Designing a minibinder for a bacterial PIN domain-containing protein

The target is a bacterial PIN domain-containing protein, possibly just one domain of it.

Target sequence: MLIDSNLIIYATQPPYTQLRSWLVNYATHYSAISRLETLGYHRLSEAEKQAIMAILDNLDVLMINKVTLEIAVALRQQRKMSVGDALIAATCLDSDLPLATANIKDFEWIEGLVIHNPLELGS

The binder is a helical minibinder of 82 residues.

Starting sequence: GLYRELMRQRRGLTRRLRRVVADGGLSRAEKRARIAALSLELADLDFGFGEDPALRAENTDANKAEFKRAYKEFRAVAAQVQ

Co-folded model of the target and the binder:
């Protein structure tokens, strides 16, 4: 699955042991936008940066290209959504990958997108 | 160094995982429970890497690539249990 930016951040935090175990088995990719949304924070400590990098180094990045951008444009024409969410959803649609997110409601309206919340029981 | 020791530990987890997957005496549910426990051990090993400055010094592109291959190997073995 492709993992969203918030789940990457949660996985760096000590209480999220089940999420970290889930990542090993099910998280395969992240969108290039997630590097910006996680590592691009101006108040990020060195310890936080290294924890994020430890997670990302085990995953494959999917770059944003012309096709990804056109899909994201089309999604934002249909409903108000952040640039980041549109690019993440577009990456999943273009790559035929399920999205892992804690915020199913923001994405569930998107036809053809398979969505999973790994923080729910039975995930 | 510390990197090589952590790589040995990571690959040791994969060997333990292979024994679980191959064990005909375990039910699917028992195998999945043991895989989840081994996956947590792997995740906790990786989480500790970010905290150690000495490991950051050894975190070369070649070492990252080798570490990622071992991670993918673990996942591929775990996926054999449906």
């Amino acid at each position: 699955m492709l993992i969203d930016s918030n789940l990457i951040i949660y996985a760096t935090q000590p209480p999220y042991t089940q999420l970290r175990s889930w990542l090993v088995n099910y998280a395969t990719h992240y969108s290039a936008i997630s590097r910006l949304e996680t590592l691009g924070y101006h108040r990020l400590s060195e310890a936080e940066k290294q924890a994020i990098m430890a997670i990302l180094d085990n995953l494959d990045v999917l770059m944003i290209n012309k096709v990804t951008l056109e899909i994201a444009v089309a999604l934002r024409q249909q409903r108000k959504m952040s640039v980041g969410d549109a690019l993440i959803a577009a990456t999943c649609l273009d790559s035929d990958l399920p999205l892992a997110t804690a915020n199913i409601k923001d994405f569930e309206w998107i036809e053809g997108l398979v969505i999973h919340n790994p923080l729910e029981l039975g995930s | 160094g510390l990197y090589r020791e952590l790589m040995r530990q990571r690959r040791g987890l994969t060997r333990r995982l292979r024994r679980v997957v191959a064990d005909g005496g375990l039910s699917r549910a028992e195998k999945r429970a043991r895989i989840a426990a081994l996956s947590l051990e792997l995740a906790d090993l990786d989480f500790g890497f970010g905290e150690d400055p000495a490991l950051r010094a050894e975190n070369t592109d070649a070492n990252k690539a080798e570490f990622k291959r071992a991670y993918k190997e673990f996942r591929a073995v775990a996926a054999q249990v449906q």

The site on the target is mostly helical and draws on two stretches, roughly Ala11 to Thr28 and Ala47 to Asp60. All structures and binding outcomes here come from a computer model rather than from measurement. Each candidate is made from the working design, the best so far, and compared with it.

1. Problem: Do E51W and R75T make this a better binder? Solution: No, a far worse one is predicted. Binder Glu51 has no steady partner, but Arg75, in helix 4, lies against target Asn25 and Thr28 and hydrogen-bonds to the Ala27 backbone. The candidate cannot be placed reliably. Threonine may be too short, though the effect of Trp51 cannot be separated.

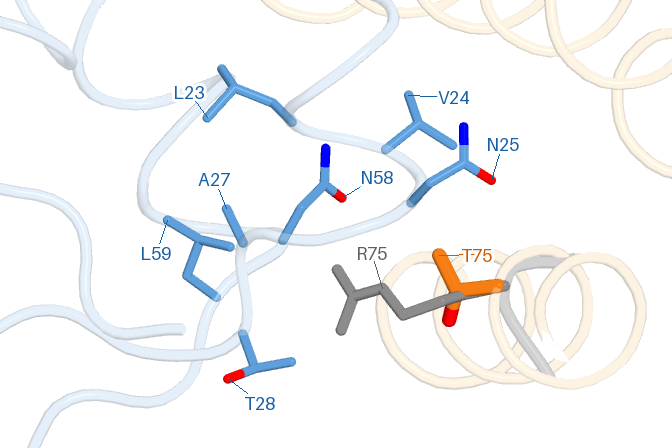
R75T overlaid on the earlier pose, with the old side chain gray, the new one orange, and target residues including Asn25, Ala27 and Thr28 blue. Dashes in these pictures mark polar contacts in a single prediction; some don't hold up in repeat predictions, and the text doesn't count them.

2. Problem: Is the D46T, K68M candidate worse at binding than the working design? Solution: Yes, far worse in the model, with no dependable placement. Binder Asp46 normally hydrogen-bonds to target Asn58, while Lys68 bonds to the target's Leu59 backbone and forms a salt bridge with Asp60. Methionine can make neither lysine bond, but either substitution could be responsible.

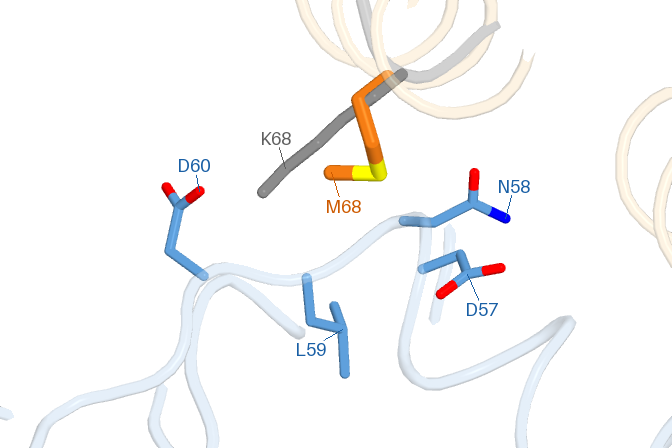
K68M overlaid on the earlier pose, near target Asn58, Leu59 and Asp60.

3. Problem: Can you tell whether A43F and E51Q compromise binding? Solution: They are predicted to strengthen it. In binder helix 2, Ala43 meets only target Arg20, whereas Phe43 also reaches Ala11, Val24 and Ile55, plausibly filling a hydrophobic hollow. Binder Gln51 adds a hydrogen bond to the target's Ala47 backbone. Either may help, and both carry forward.

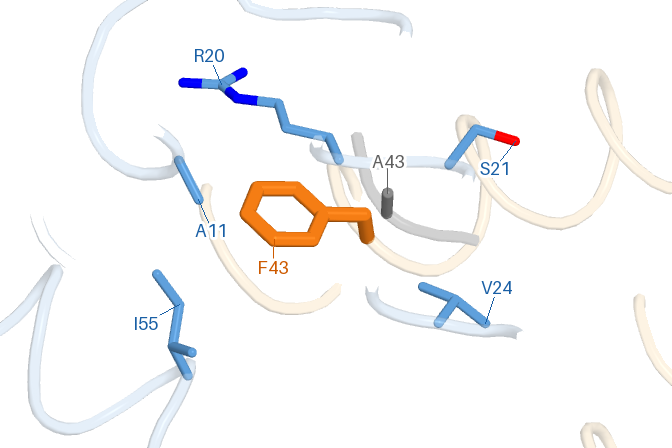
A43F among target Ala11, Arg20, Val24 and Ile55.

4. Problem: Do S39A, F43K and Q51W reduce affinity? Solution: Yes, predicted affinity falls sharply, and no reliable complex emerges. Binder Ser39 loses the hydroxyl suited to bonding with target Asn25, lysine brings charge to a nonpolar patch beside target Arg20, and tryptophan replaces the hydrogen-bonding glutamine. Any of these could hurt.

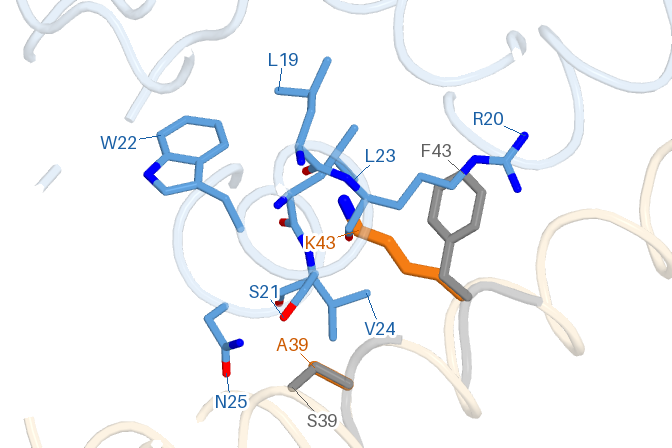
F43K and S39A overlaid on the earlier pose, near target Arg20, Val24 and Asn25.

5. Problem: Do Y71H and R75L make a better binder? Solution: No, the model gives a far worse one, of uncertain placement. Histidine may cover target Val24 and Asn58 less well than binder Tyr71, and leucine cannot keep the hydrogen bond from binder Arg75 to target Ala27.

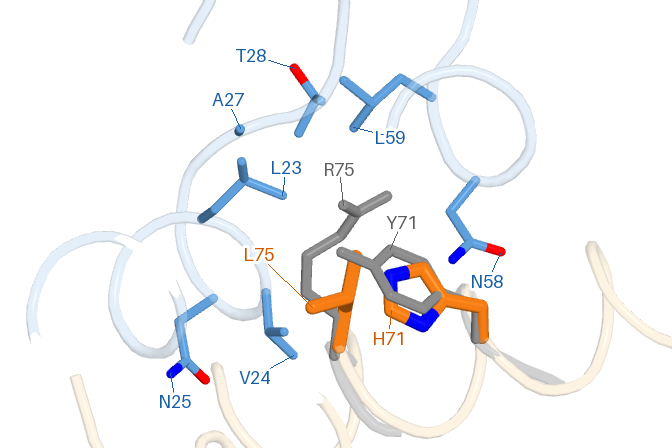
R75L and Y71H overlaid on the earlier pose, near target Val24, Ala27 and Asn58.

6. Problem: Is the K68E candidate worse at binding than the working design? Solution: Yes, it is computed to be far worse and finds no convincing fit. In helix 4, an acid replaces the lysine paired with target Asp60. Repulsion and loss of the bond to target Leu59 are likely causes.

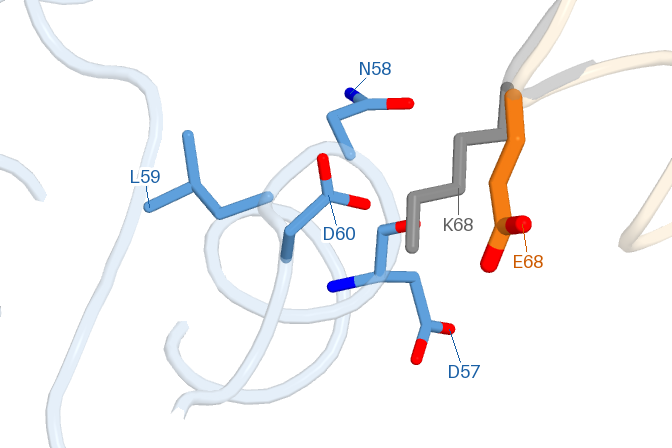
K68E overlaid on the earlier pose, near target Leu59 and Asp60.

7. Problem: Can you tell whether Q51L, N59R and R75A compromise binding? Solution: Yes, predicted binding is severely compromised, leaving the arrangement uncertain. The side chains that bond to the target backbone at Ala47 and Ala27 are gone, which may matter more than replacing binder loop residue Asn59, which only grazes target Asp57.

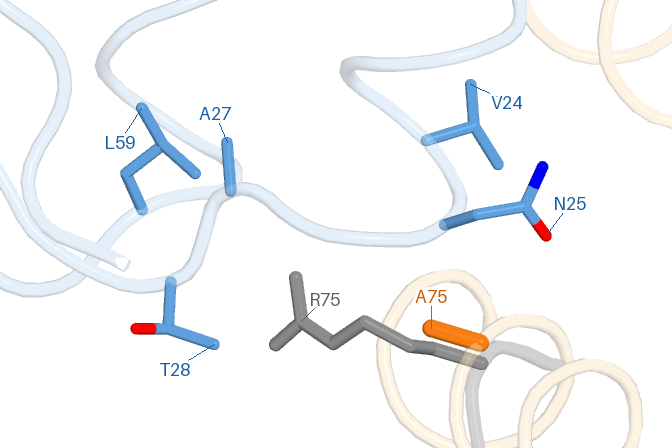
R75A near target Asn25, Ala27 and Thr28.

8. Problem: Does F47I reduce affinity? Solution: No, it raises predicted affinity and carries forward. Binder Phe47, in helix 2, touches target Thr12 and Ala51, while Ile47 keeps only Ala51. The smaller side chain may let its neighbours settle, since binder Phe43 now reaches target Leu23 and binder Gln51 rests against target Ala47.

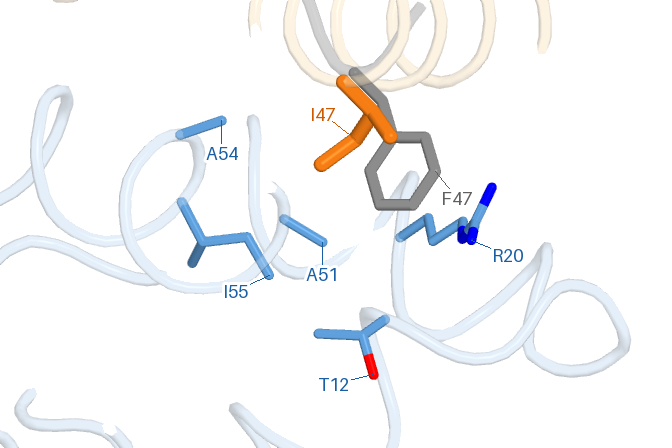
F47I near target Thr12 and Ala51.

9. Problem: Does L40A make a better binder? Solution: No, a far worse one is expected. Binder Leu40, in helix 2, rests on target Thr17 and Arg20, whereas alanine merely brushes Ser21. This spot appears to need nonpolar bulk.

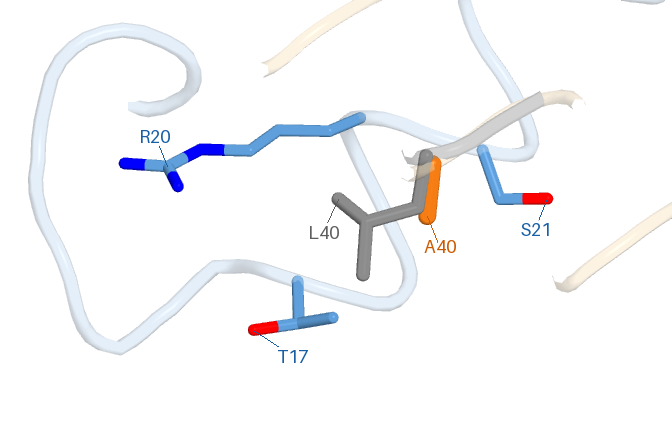
L40A near target Thr17, Arg20 and Ser21.

10. Problem: Is the A36D, Y71F candidate worse at binding than the working design? Solution: No, they are comparable in the model, and neither substitution is kept. Binder residue 36 retains its backbone hydrogen bond to target Ser21. Phe71 covers target Val24 and Asn58 as tyrosine does, suggesting that the hydroxyl is dispensable.

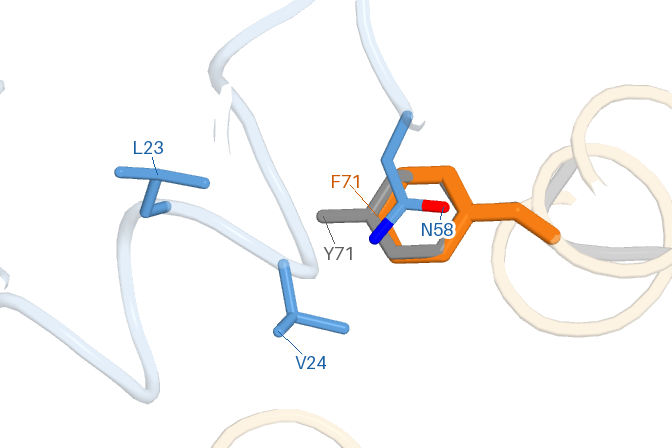
Y71F near target Val24 and Asn58.

11. Problem: Can you tell whether D46M compromises binding? Solution: It greatly strengthens predicted binding and carries forward. Binder Asp46, in helix 2, hydrogen-bonds to target Asn58, whereas Met46 lies across Ala54, Ile55 and Asn58. Burying this nonpolar surface apparently outweighs the polar contacts lost, including the salt bridge from binder Asp44 to target Arg20. Binder Lys64 also gains a salt bridge to target Asp57.

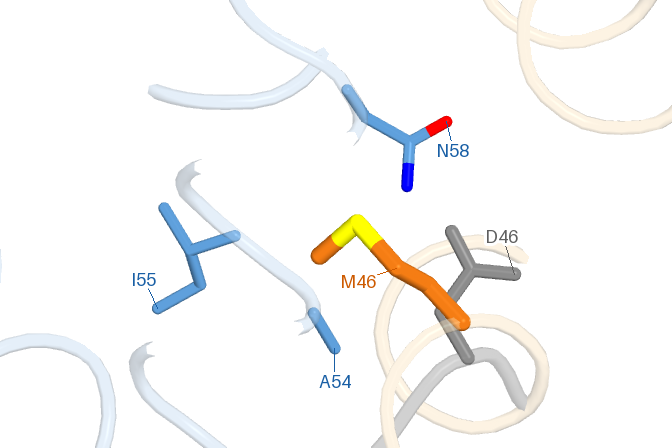
D46M near target Ala54, Ile55 and Asn58.

12. Problem: Does Y3F reduce affinity? Solution: No, it leaves computed affinity about as is, and is not kept. Neither ring at this helix 1 position makes lasting contact with the target.

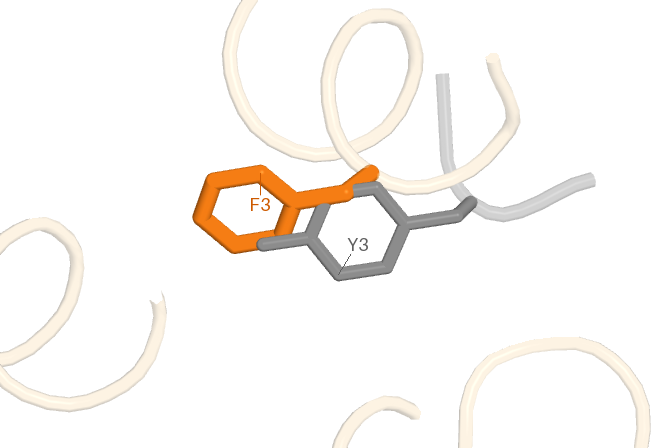
Y3F, with no target residue close enough to draw.

13. Problem: Does R75Q make a better binder? Solution: No, it is predicted to be much the same, so arginine stays. Glutamine gives up target Thr28 but still touches Asn25 and bonds to the Ala27 backbone, adding a bond to the Val24 backbone. Hydrogen bonding therefore seems more important here than charge.

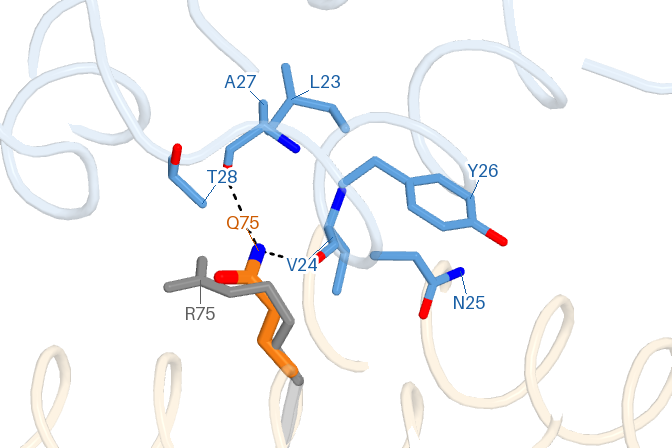
R75Q near target Val24, Asn25 and Ala27.

14. Problem: Is the L42M candidate worse at binding than the working design? Solution: No, their modelled binding is comparable, so leucine stays. Methionine in helix 2 turns a glancing contact with target Val24 into a fuller one, without evident benefit.

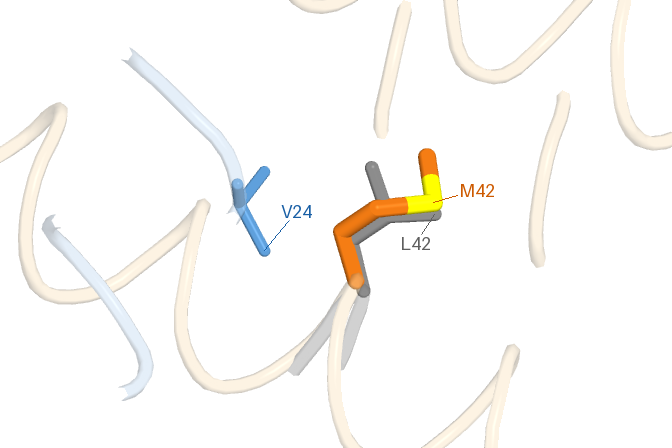
L42M near target Val24.

15. Problem: Can you tell whether K64M and F67I compromise binding? Solution: Yes, predicted binding suffers greatly. In binder helix 4, Met64 touches target Asp57 without lysine's salt bridge, and Ile67 scarcely reaches target Asn58, where Phe67 rests. Binder Met46 also loses target Ala54 and Ile55, suggesting a wider loosening that cannot be assigned to either substitution alone.

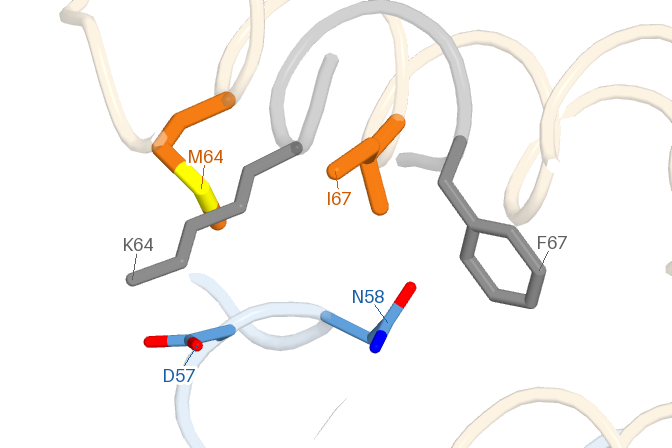
K64M and F67I near target Asp57 and Asn58.

16. Problem: Do R75K, A78P and Q82E reduce affinity? Solution: Yes, they reduce it in the model. Binder Lys75 keeps the bond to target Ala27 but trades Asn25 and Thr28 for Val24. Pro78 loses a faint contact with target Asn25 and may distort helix 4, while Glu82 loses the hydrogen bond to target Tyr26. Their separate effects are unknown.

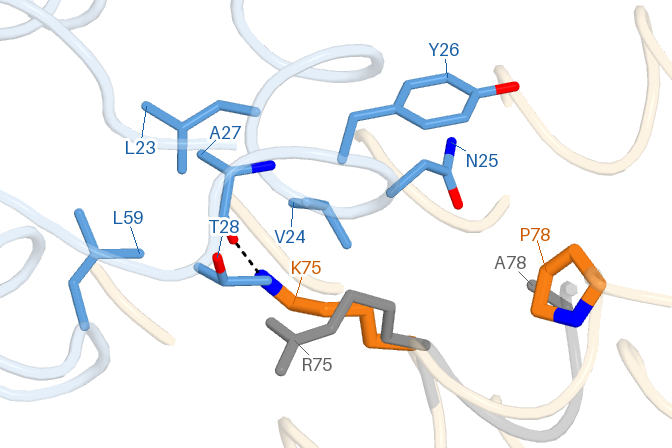
R75K and A78P near target Val24, Asn25 and Ala27.

17. Problem: Does Q82R make a better binder? Solution: No, little difference is predicted, and glutamine stays. The binder's last residue goes from hydrogen-bonding with target Tyr26 to skimming it, so that bond probably contributes little.

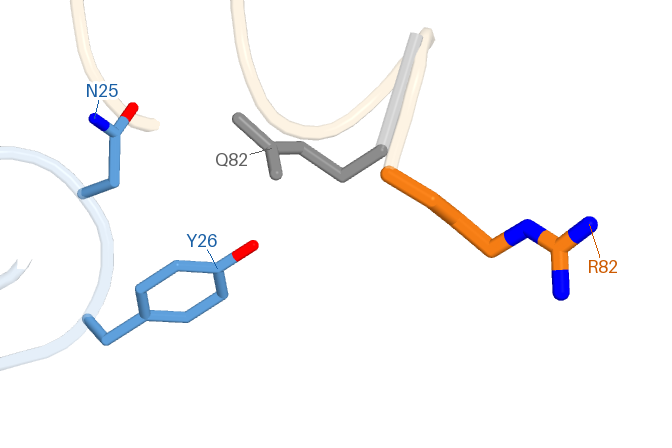
Q82R near target Asn25 and Tyr26.

18. Problem: Is the F74S candidate worse at binding than the working design? Solution: Yes, far worse by prediction, with no trustworthy placement. Binder Phe74, in helix 4, sits against target Val24, which small, polar serine probably cannot shield.

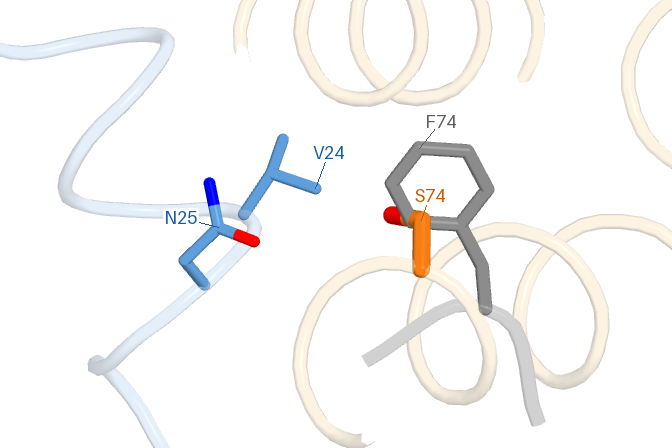
F74S overlaid on the earlier pose, near target Val24 and Asn25.

19. Problem: Can you tell whether G1S, A36N and N59R compromise binding? Solution: They strengthen modelled binding, and all carry forward. Binder Ala36, in helix 2, only grazes target Ser21, whereas Asn36 hydrogen-bonds to target Asn25. In the binder's loops, Arg59 newly brushes target Gln50, and residue 1 still has no steady partner. Binder Arg32 also replaces Gln82 in bonding to target Tyr26. The new asparagine is a plausible contributor, but no candidate isolates it.

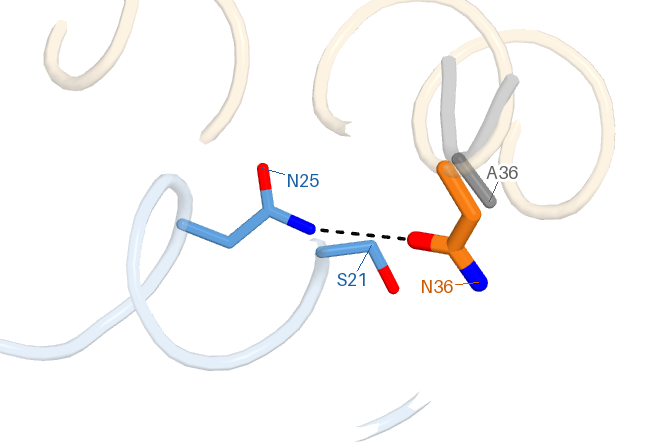
A36N near target Ser21 and Asn25.

Candidate 19 is the best overall and is predicted to bind far better than the start, with a confidently modelled interface. It carries G1S, A36N, A43F, D46M, F47I, E51Q and N59R.

Final sequence: SLYRELMRQRRGLTRRLRRVVADGGLSRAEKRARINALSLELFDLMIGFGQDPALRAERTDANKAEFKRAYKEFRAVAAQVQ

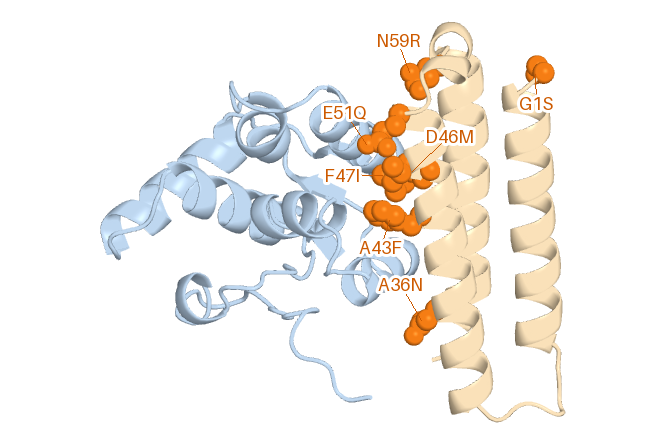
The final complex, with the target pale blue, the binder pale orange, and side chains that differ from the start as orange spheres.

The predictions favor a hydrophobic centre supplied by binder helices 2 and 4. Helix 2 does best with leucine at 40 against target Thr17 and Arg20, phenylalanine at 43 between target Val24 and Ile55, methionine at 46 over target Ala54 and Ile55, and isoleucine at 47 against target Ala51. In helix 4, aromatic rings at 67, 71 and 74 cover target Asn58 and Val24, with the clearest evidence for Phe74.

Around this centre, the predictions favor binder lysines facing target Asp57 and Asp60, especially Lys68, accompanied by Lys64 and the untested Lys72. Hydrogen-bonding side chains appear to suit binder positions 36, 39, 51 and 75, with arginine or glutamine serving at 75. They disfavor an acid at 68 and small side chains at 40 or 74. Less certainly, because these come with other substitutions, they also disfavor lysine at 43, short or nonpolar residues at 75, and proline at 78.